Mutating a nanobody against a Pseudomonas lysozyme inhibitor

The target is a lysozyme inhibitor from Pseudomonas, possibly one domain of the full protein. The site spans a charged helix and the neighbouring strands and loops.

Target sequence: MKLTPSLLLGTLFTCCALQATAADQYLPDLVQKAPYKAAYAKMLVLPEWISQAKGTATPLRKVKLGDDTVLVGNVCKPHDCKDNQLVVVFNAKGTQSWGLLATREDSDGAFEKHYLGSPSEAVRALLETTFERDNPDD

Starting nanobody: QVQLQESGGGLVQAGGSLRLSCKASGISIGRYLMTWYRQAPGKERELVALIDSKSRIRTVDSVKGRFTISRDNVQNTVYLEMNNLKPEDTAVYYCNANDFWEVEGYWGQGTQVTVSS

In silico complex, binder last:
């Protein structure tokens, strides 16, 4: 009995299609595609005091950083300000921003600190100095 | 009358070492973010290393492991120890002091570092 080339080709095509669907088995690849991209983005929810800066704040300050002038601000969580703070820096044009998110579970504990927006070493130093002036015991 | 005076620059062969000093007067450097910047011809001034009022150090990746910032609060002086120098380190090196609150930043006049191949 002759096996037809069409049957063998059909089998290889099915295997290739399965391998193509297997290429989406990693999270980085999956979240680039609909409908997963939108659902993944919706899961990334931050509290409004962070995402919308809806909290208690002090006045903005213009600060020299090397040759640049930057804008420094802060916001903290309503009714829990001591333990939940965000410092933000904008470049002079307002087109870039960086942050230091500092939170702790207890007022007796150490802050967990996270840089946001991939700040340079100079911006990191400004963020830390600003936070520490607001928190001299830490 | 705040003054920052850099010294210790010069001409050095690639692979060599230099130690820069920034002597301050009119401020106490221990209360300041002390920063070394450098500017190569035709380029923007760029951060090299800094030491803050809590003695925390930050160094850019291009010089990490080769350059070390330090300070002596008694001598009111900041140092930059530069080892394994490369031609791309050729620049004018500037000392800066800033507290980000009450004081405009202060700059030194700079010291030239030239690394020959």
């Amino acid at each position: 009995m002759k096996l037809t080339p069409s049957l063998l080709l059909g089998t290889l095509f099915t295997c290739c299609a399965l391998q193509a669907t297997a290429a989406d088995q990693y999270l980085p690849d999956l979240v680039q595609k609909a409908p997963y991209k939108a659902a993944y983005a919706k899961m990334l929810v931050l509290p409004e005091w962070i995402s919308q800066a809806k909290g208690t704040a002090t006045p903005l300050r213009k600060v020299k950083l090397g040759d640049d002038t930057v804008l420094v601000g802060n916001v903290c969580k309503p009714h829990d300000c001591k333990d939940n703070q965000l410092v933000v820096v904008f470049n002079a044009k307002g087109t870039q921003s960086w942050g230091l998110l500092a939170t702790r579970e207890d007022s007796d504990g150490a802050f967990e600190k996270h840089y946001l927006g991939s700040p340079s070493e100079a911006v990191r130093a400004l963020l830390e100095t600003t936070f520490e002036r607001d928190n001299p015991d830490d | 009358q705040v003054q920052l005076q850099e010294s210790g620059g010069g001409l050095v062969q690639a692979g060599g070492s230099l130690r820069l000093s920034c002597k301050a007067s009119g401020i106490s450097i221990g209360r300041y973010l002390m920063t070394w910047y450098r500017q190569a011809p035709g380029k923007e001034r760029e951060l090299v290393a800094l030491i803050d009022s809590k003695s925390r150090i930050r160094t850019v990746d291009s010089v990490k492991g080769r350059f070390t910032i330090s300070r002596d609060n008694v001598q009111n002086t900041v140092y930059l120890e530069m080892n394994n120098l490369k031609p791309e380190d050729t620049a004018v090196y500037y000392c800066n002091a800033n507290d980000f609150w009450e004081v405009e930043g202060y700059w030194g006049q700079g010291t030239q570092v030239t690394v020959s191949s």

All structures and binding effects here are computed, and none has been tested experimentally. Numbering runs sequentially along each chain, not by an antibody scheme. Each candidate is built on and compared with the reference, the best design so far.

If R56D and D99Y were adopted, would they be worth keeping? Prediction: no, binding declines sharply. In the reference, CDR2's Arg56 forms salt bridges with the target's Glu128 and Glu132, and CDR3's Asp99 hydrogen-bonds through its backbone to the target's Arg133. The candidate has no reliable pose. An aspartate facing those glutamates is plausibly repelled, though the tyrosine may also contribute.

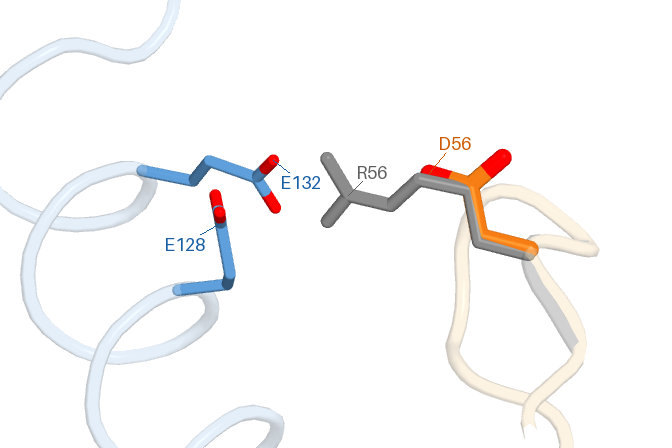
R56D overlaid on the earlier pose near target Glu128 and Glu132, with the old side chain gray, the new one orange and target residues blue. In every panel, a dashed line is a polar contact in that particular model; some don't hold up in repeat predictions, and the text doesn't count them.

Would you expect D99E and F100I to help the nanobody engage the target? Prediction: no, they should greatly hinder it. CDR3's Phe100 normally rests against the target's Val63, Leu65, Leu126 and Thr129, with a backbone hydrogen bond to Arg61. No dependable pose emerges here. D99E preserves charge, so the likelier problem is isoleucine filling this hydrophobic patch less well than a ring.

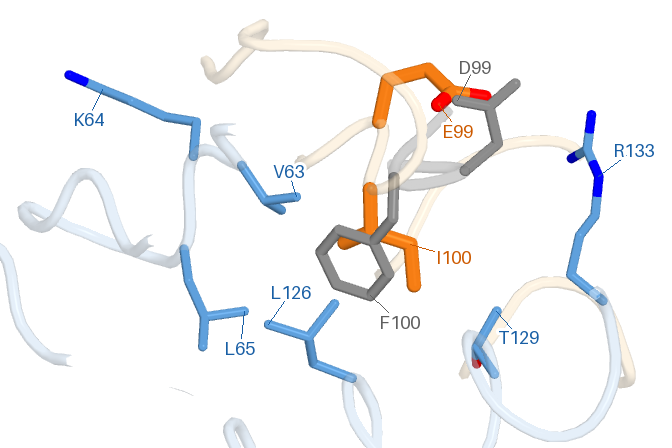
F100I and D99E with target Val63, Leu65, Leu126, Thr129 and Arg133.

Is the binder improved by K54R and G105Q? Prediction: it appears so. In CDR2, Lys54 only leans on the target's Glu132, whereas Arg54 adds a salt bridge to it and hydrogen bonds to the backbone of Pro136 and Asp138. In CDR3, Gly105 has no lasting contact, but Gln105 lies against the target's Lys64 and Gly66 and hydrogen-bonds to the Gly66 backbone. Either gain could outweigh framework Leu47 losing touch with target Glu121. Both mutations join the reference.

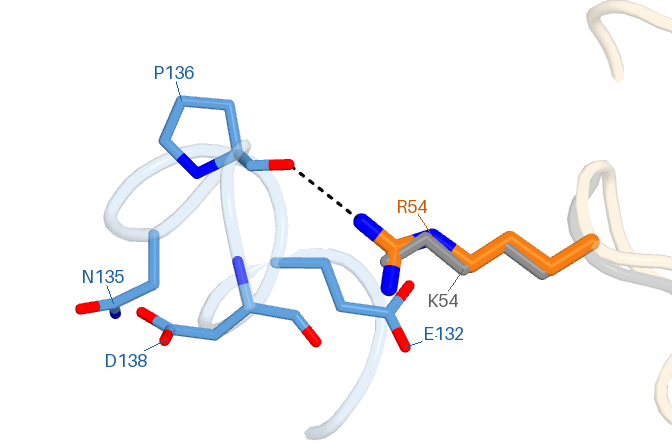
K54R with target Glu132, Pro136 and Asp138.

Are R31D, R56K and V103D together beneficial, detrimental or neutral? Prediction: beneficial. Lys56 keeps arginine's salt bridges to the target's Glu128 and Glu132. CDR1 position 31 has no stable contact before or after, and CDR3's Asp103 just grazes the target's Lys64, where valine made no regular contact. These contacts do not explain the gain. All three mutations carry forward.

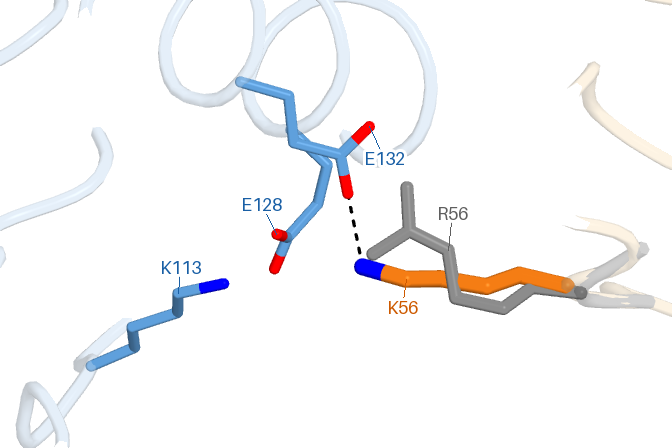
R56K with target Lys113, Glu128 and Glu132.

Would D52T and D99N be worth keeping? Prediction: not especially, as binding barely changes. CDR2's Asp52 sits near the like-charged target Glu132, while Thr52 removes that pairing and brushes Thr129. Binder position 99 now lacks a lasting contact as either residue. Even with new hydrogen bonds from the binder's Tyr37 and Arg54 to the target backbone, the reference stays.

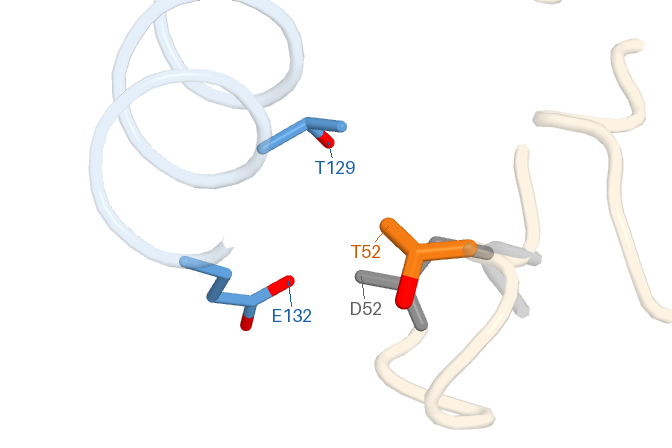
D52T with target Thr129 and Glu132.

Should R58H and E102V help engagement? Prediction: no, they should hinder it badly. CDR2's Arg58 hydrogen-bonds to the target's Tyr115, lies along Glu121, Arg124 and Ala125, and forms salt bridges with Glu121 and Glu128. The shorter, mostly neutral histidine holds none of these. CDR3 position 102 has no steady contact either way, so losing arginine is the probable cause.

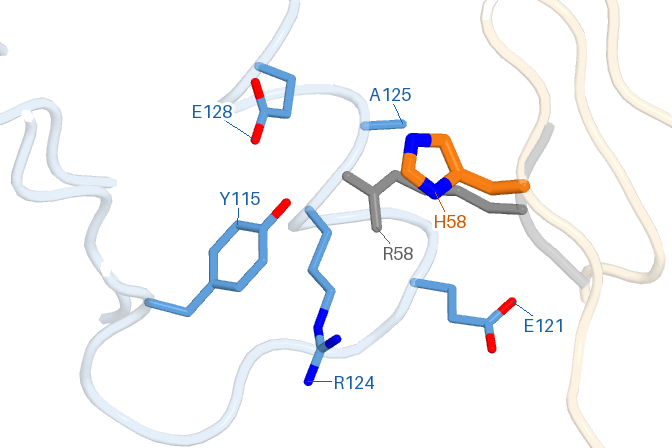
R58H with target Tyr115, Glu121, Arg124 and Glu128.

Do R58M and F100K improve the binder? Prediction: it appears not; binding worsens greatly. The model finds no convincing pose. Methionine cannot reproduce the salt bridges of the binder's Arg58, and lysine brings a charge to the hydrophobic patch under Phe100. Either could be enough.

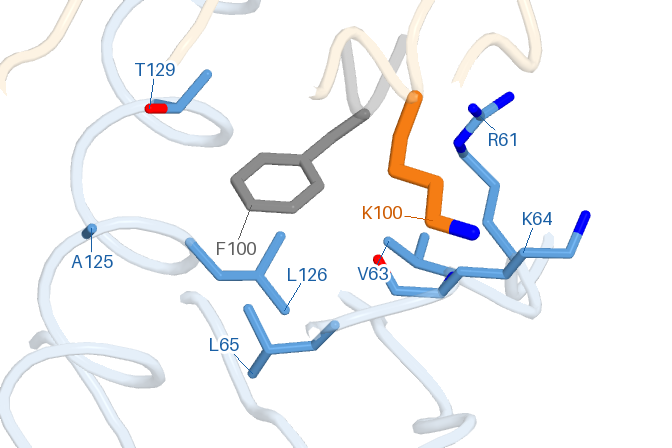
F100K overlaid on the earlier pose near target Val63, Leu65, Leu126 and Thr129.

Which label fits N98E, F100D and W101V: beneficial, detrimental or neutral? Prediction: strongly detrimental. In the reference's CDR3, Asn98 hydrogen-bonds to the backbone of target Lys64, and Trp101 lies against Arg61 and Arg133. The candidate cannot be placed with confidence. Aspartate seems ill suited to Phe100's greasy seat, but the three effects cannot be separated.

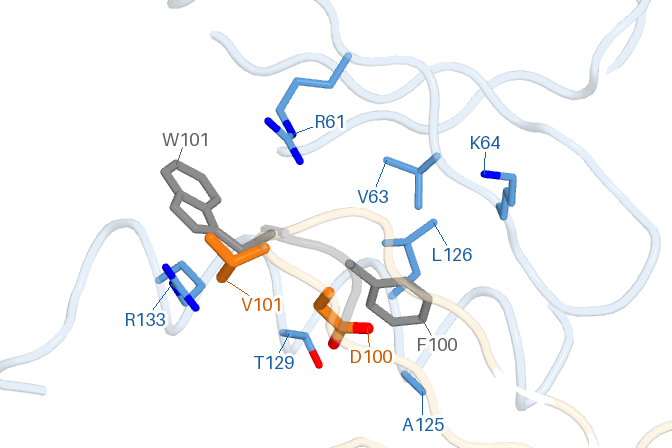
F100D and W101V overlaid on the earlier pose near target Arg61, Val63, Leu126 and Arg133.

If T59H, D99S and D103K were adopted, would binding benefit? Prediction: no, it declines steeply, with no reliable pose. CDR2's Thr59 only skims the target's Glu121, Asp99 has no stable contact, and Asp103 grazes the target's Lys64. A lysine at 103 might repel Lys64, but such light contacts leave the size of the drop unexplained.

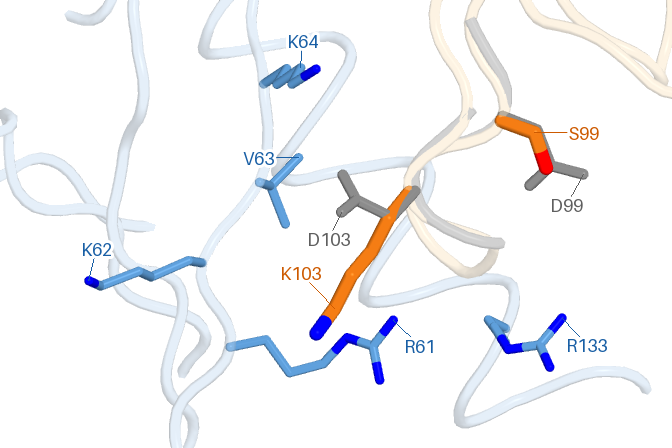
D103K and D99S with target Arg61, Lys62, Lys64 and Arg133.

Would you expect N98Q, W101Y and D103Q to help? Prediction: no, they should hinder engagement considerably. Gln98 retains the hydrogen bond to the target's Lys64 backbone, and Gln103 finds one to the Lys62 backbone. Tyr101 still meets the target's Arg133 but loses tryptophan's packing and backbone bond with Arg61. That loss may contribute, though it hardly accounts for so large a decline.

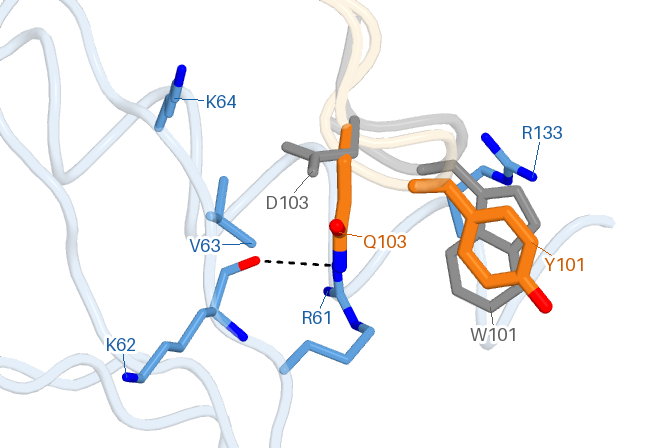
W101Y and D103Q with target Arg61, Lys62, Lys64 and Arg133.

Is the binder improved by R58W and D103Q? Prediction: it appears not; binding is much worse and the pose uncertain. Tryptophan offers bulk but no charge for the target's Glu121 and Glu128. This seems more costly than altering Asp103's glancing contact, although D103Q is not cleared of blame.

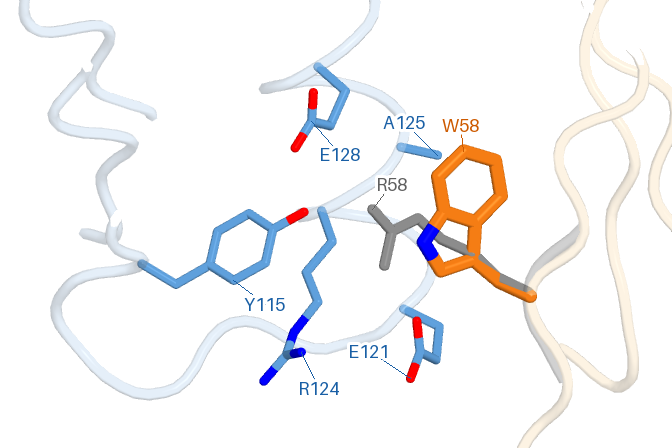
R58W overlaid on the earlier pose near target Tyr115, Glu121, Arg124 and Glu128.

Choose a label for K56R and W101I: beneficial, detrimental or neutral? Prediction: neutral. Arg56 keeps the salt bridge to target Glu132 but drops both the one to Glu128 and the unfavourable approach to Lys113. Ile101 gives up the target's Arg61 and sits against Thr129 and Arg133, while the binder's Asp103 gains hydrogen bonds to Lys64. Position 101 apparently can do without a ring. The reference is unchanged.

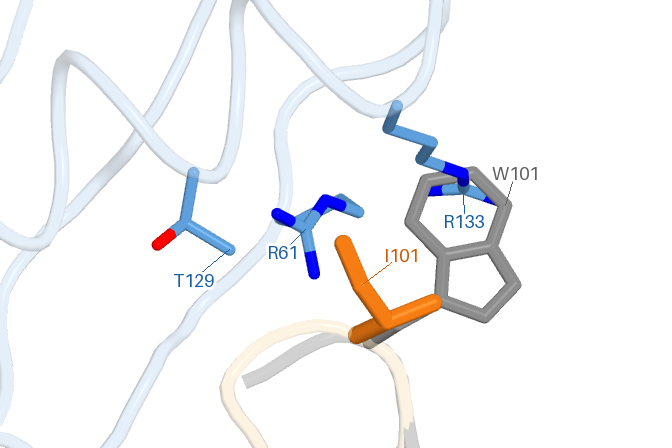
W101I with target Arg61, Thr129 and Arg133.

Would N98T and Q105E be worth adopting? Prediction: no, binding falls sharply. The binder's Asn98 and Gln105 hydrogen-bond to the backbone of target Lys64 and Gly66, respectively, and the candidate has no trustworthy pose. Threonine may be too short to reach, and glutamate lacks the amide that can donate a hydrogen bond to a backbone carbonyl.

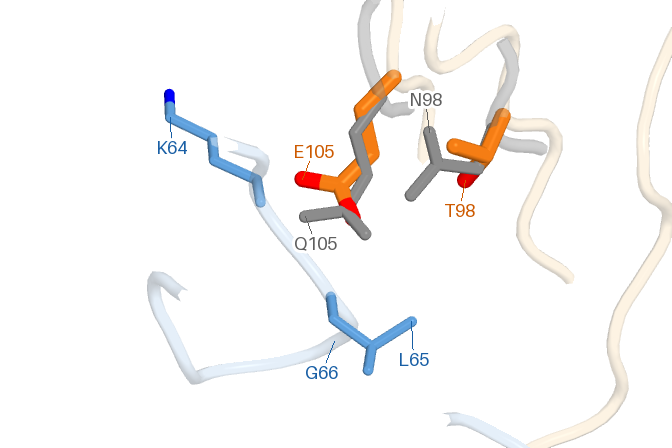
Q105E and N98T with target Lys64, Leu65 and Gly66.

Should S53A and W101F help the nanobody engage? Prediction: yes, they should. Phe101 loses tryptophan's backbone bond to the target's Arg61, but still lies against Arg61 and Arg133 and adds Thr129. The binder's Gln105 regains target Lys64, while its Leu33 leaves Ala125. CDR2 position 53 has no lasting contact in either form, so a better fit of the smaller ring is a plausible, unproven explanation. Both mutations enter the reference.

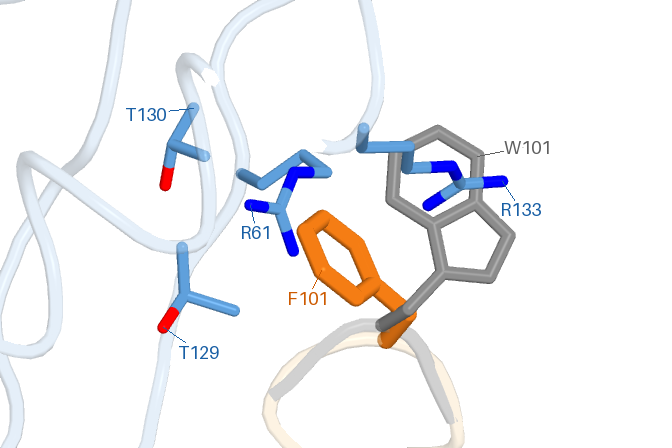
W101F with target Arg61, Thr129 and Arg133.

Do R58M, F100G and F101N improve the binder? Prediction: it appears not; binding worsens drastically, with no credible pose. The mutations remove the charge that pairs with target Glu121 and both CDR3 rings. Glycine and asparagine probably leave the surface around the target's Val63, Leu126 and Thr129 poorly covered.

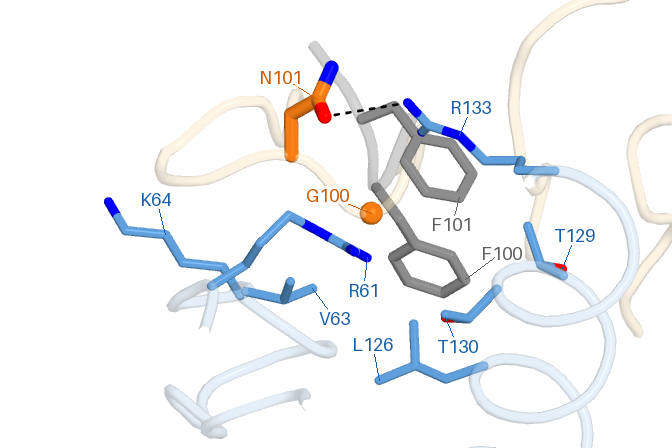
F100G and F101N with target Arg61, Val63, Leu126, Thr129 and Arg133.

Are T59R and F100K beneficial, detrimental or neutral? Prediction: strongly detrimental. Arginine at binder position 59 might seem suited to the nearby target Glu121, which threonine only brushes, but no dependable pose results. Burying lysine in Phe100's hydrophobic patch is the likelier cause, though T59R may add to it.

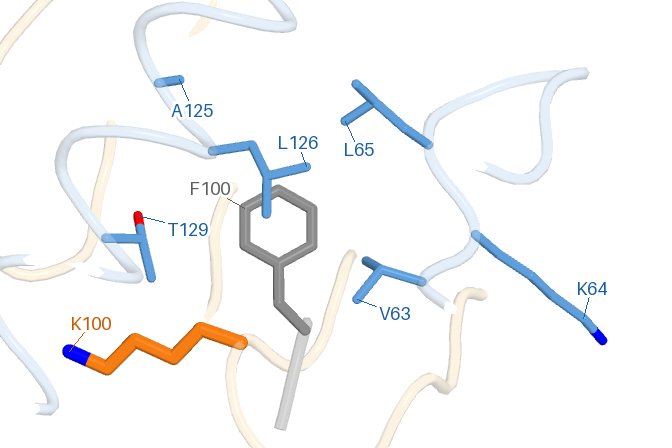
F100K with target Val63, Leu65, Leu126 and Thr129.

The best design overall is the candidate that adds S53A and W101F, and it also carries R31D, K54R, R56K, V103D and G105Q. Its predicted binding is far better than the start's, with moderate confidence in the modelled interface.

Final nanobody: QVQLQESGGGLVQAGGSLRLSCKASGISIGDYLMTWYRQAPGKERELVALIDARSKIRTVDSVKGRFTISRDNVQNTVYLEMNNLKPEDTAVYYCNANDFFEDEQYWGQGTQVTVSS

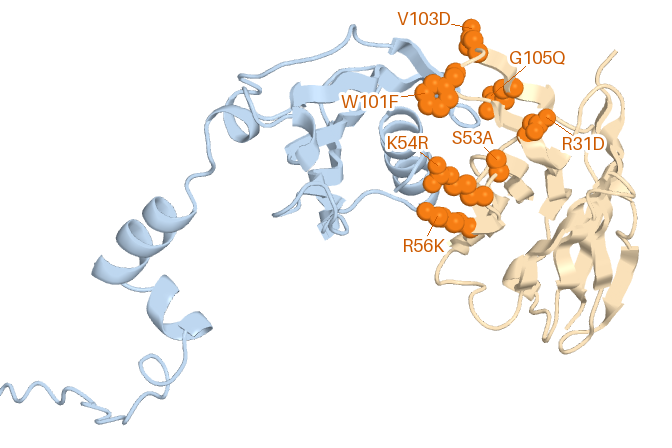
The final complex, with the target pale blue, the binder pale orange and side chains that differ from the start as orange spheres.

Because the mutations come in groups, lessons about single positions are inferences. The predictions favor phenylalanine at binder position 100, covering the target's Val63, Leu65, Leu126 and Thr129, and arginine at 58, reaching Tyr115 and Glu121. Every candidate that replaces either fares far worse. They also favor positive charge toward the target's Glu132, with arginine at 54 and lysine or arginine at 56.

Along the target's Lys64 to Gly66 backbone, the models favor the amides of binder Asn98 and Gln105. Position 101 suits a hydrophobic side chain beside target Thr129 and Arg133, with phenylalanine in the best design and isoleucine tolerated. The framework contributes too, with Tyr37 and Trp107 on target Gly66 and Arg45 paired with Asp67. The predictions argue against an acid at 56, a neutral residue at 58, and a charged or smaller side chain at 100.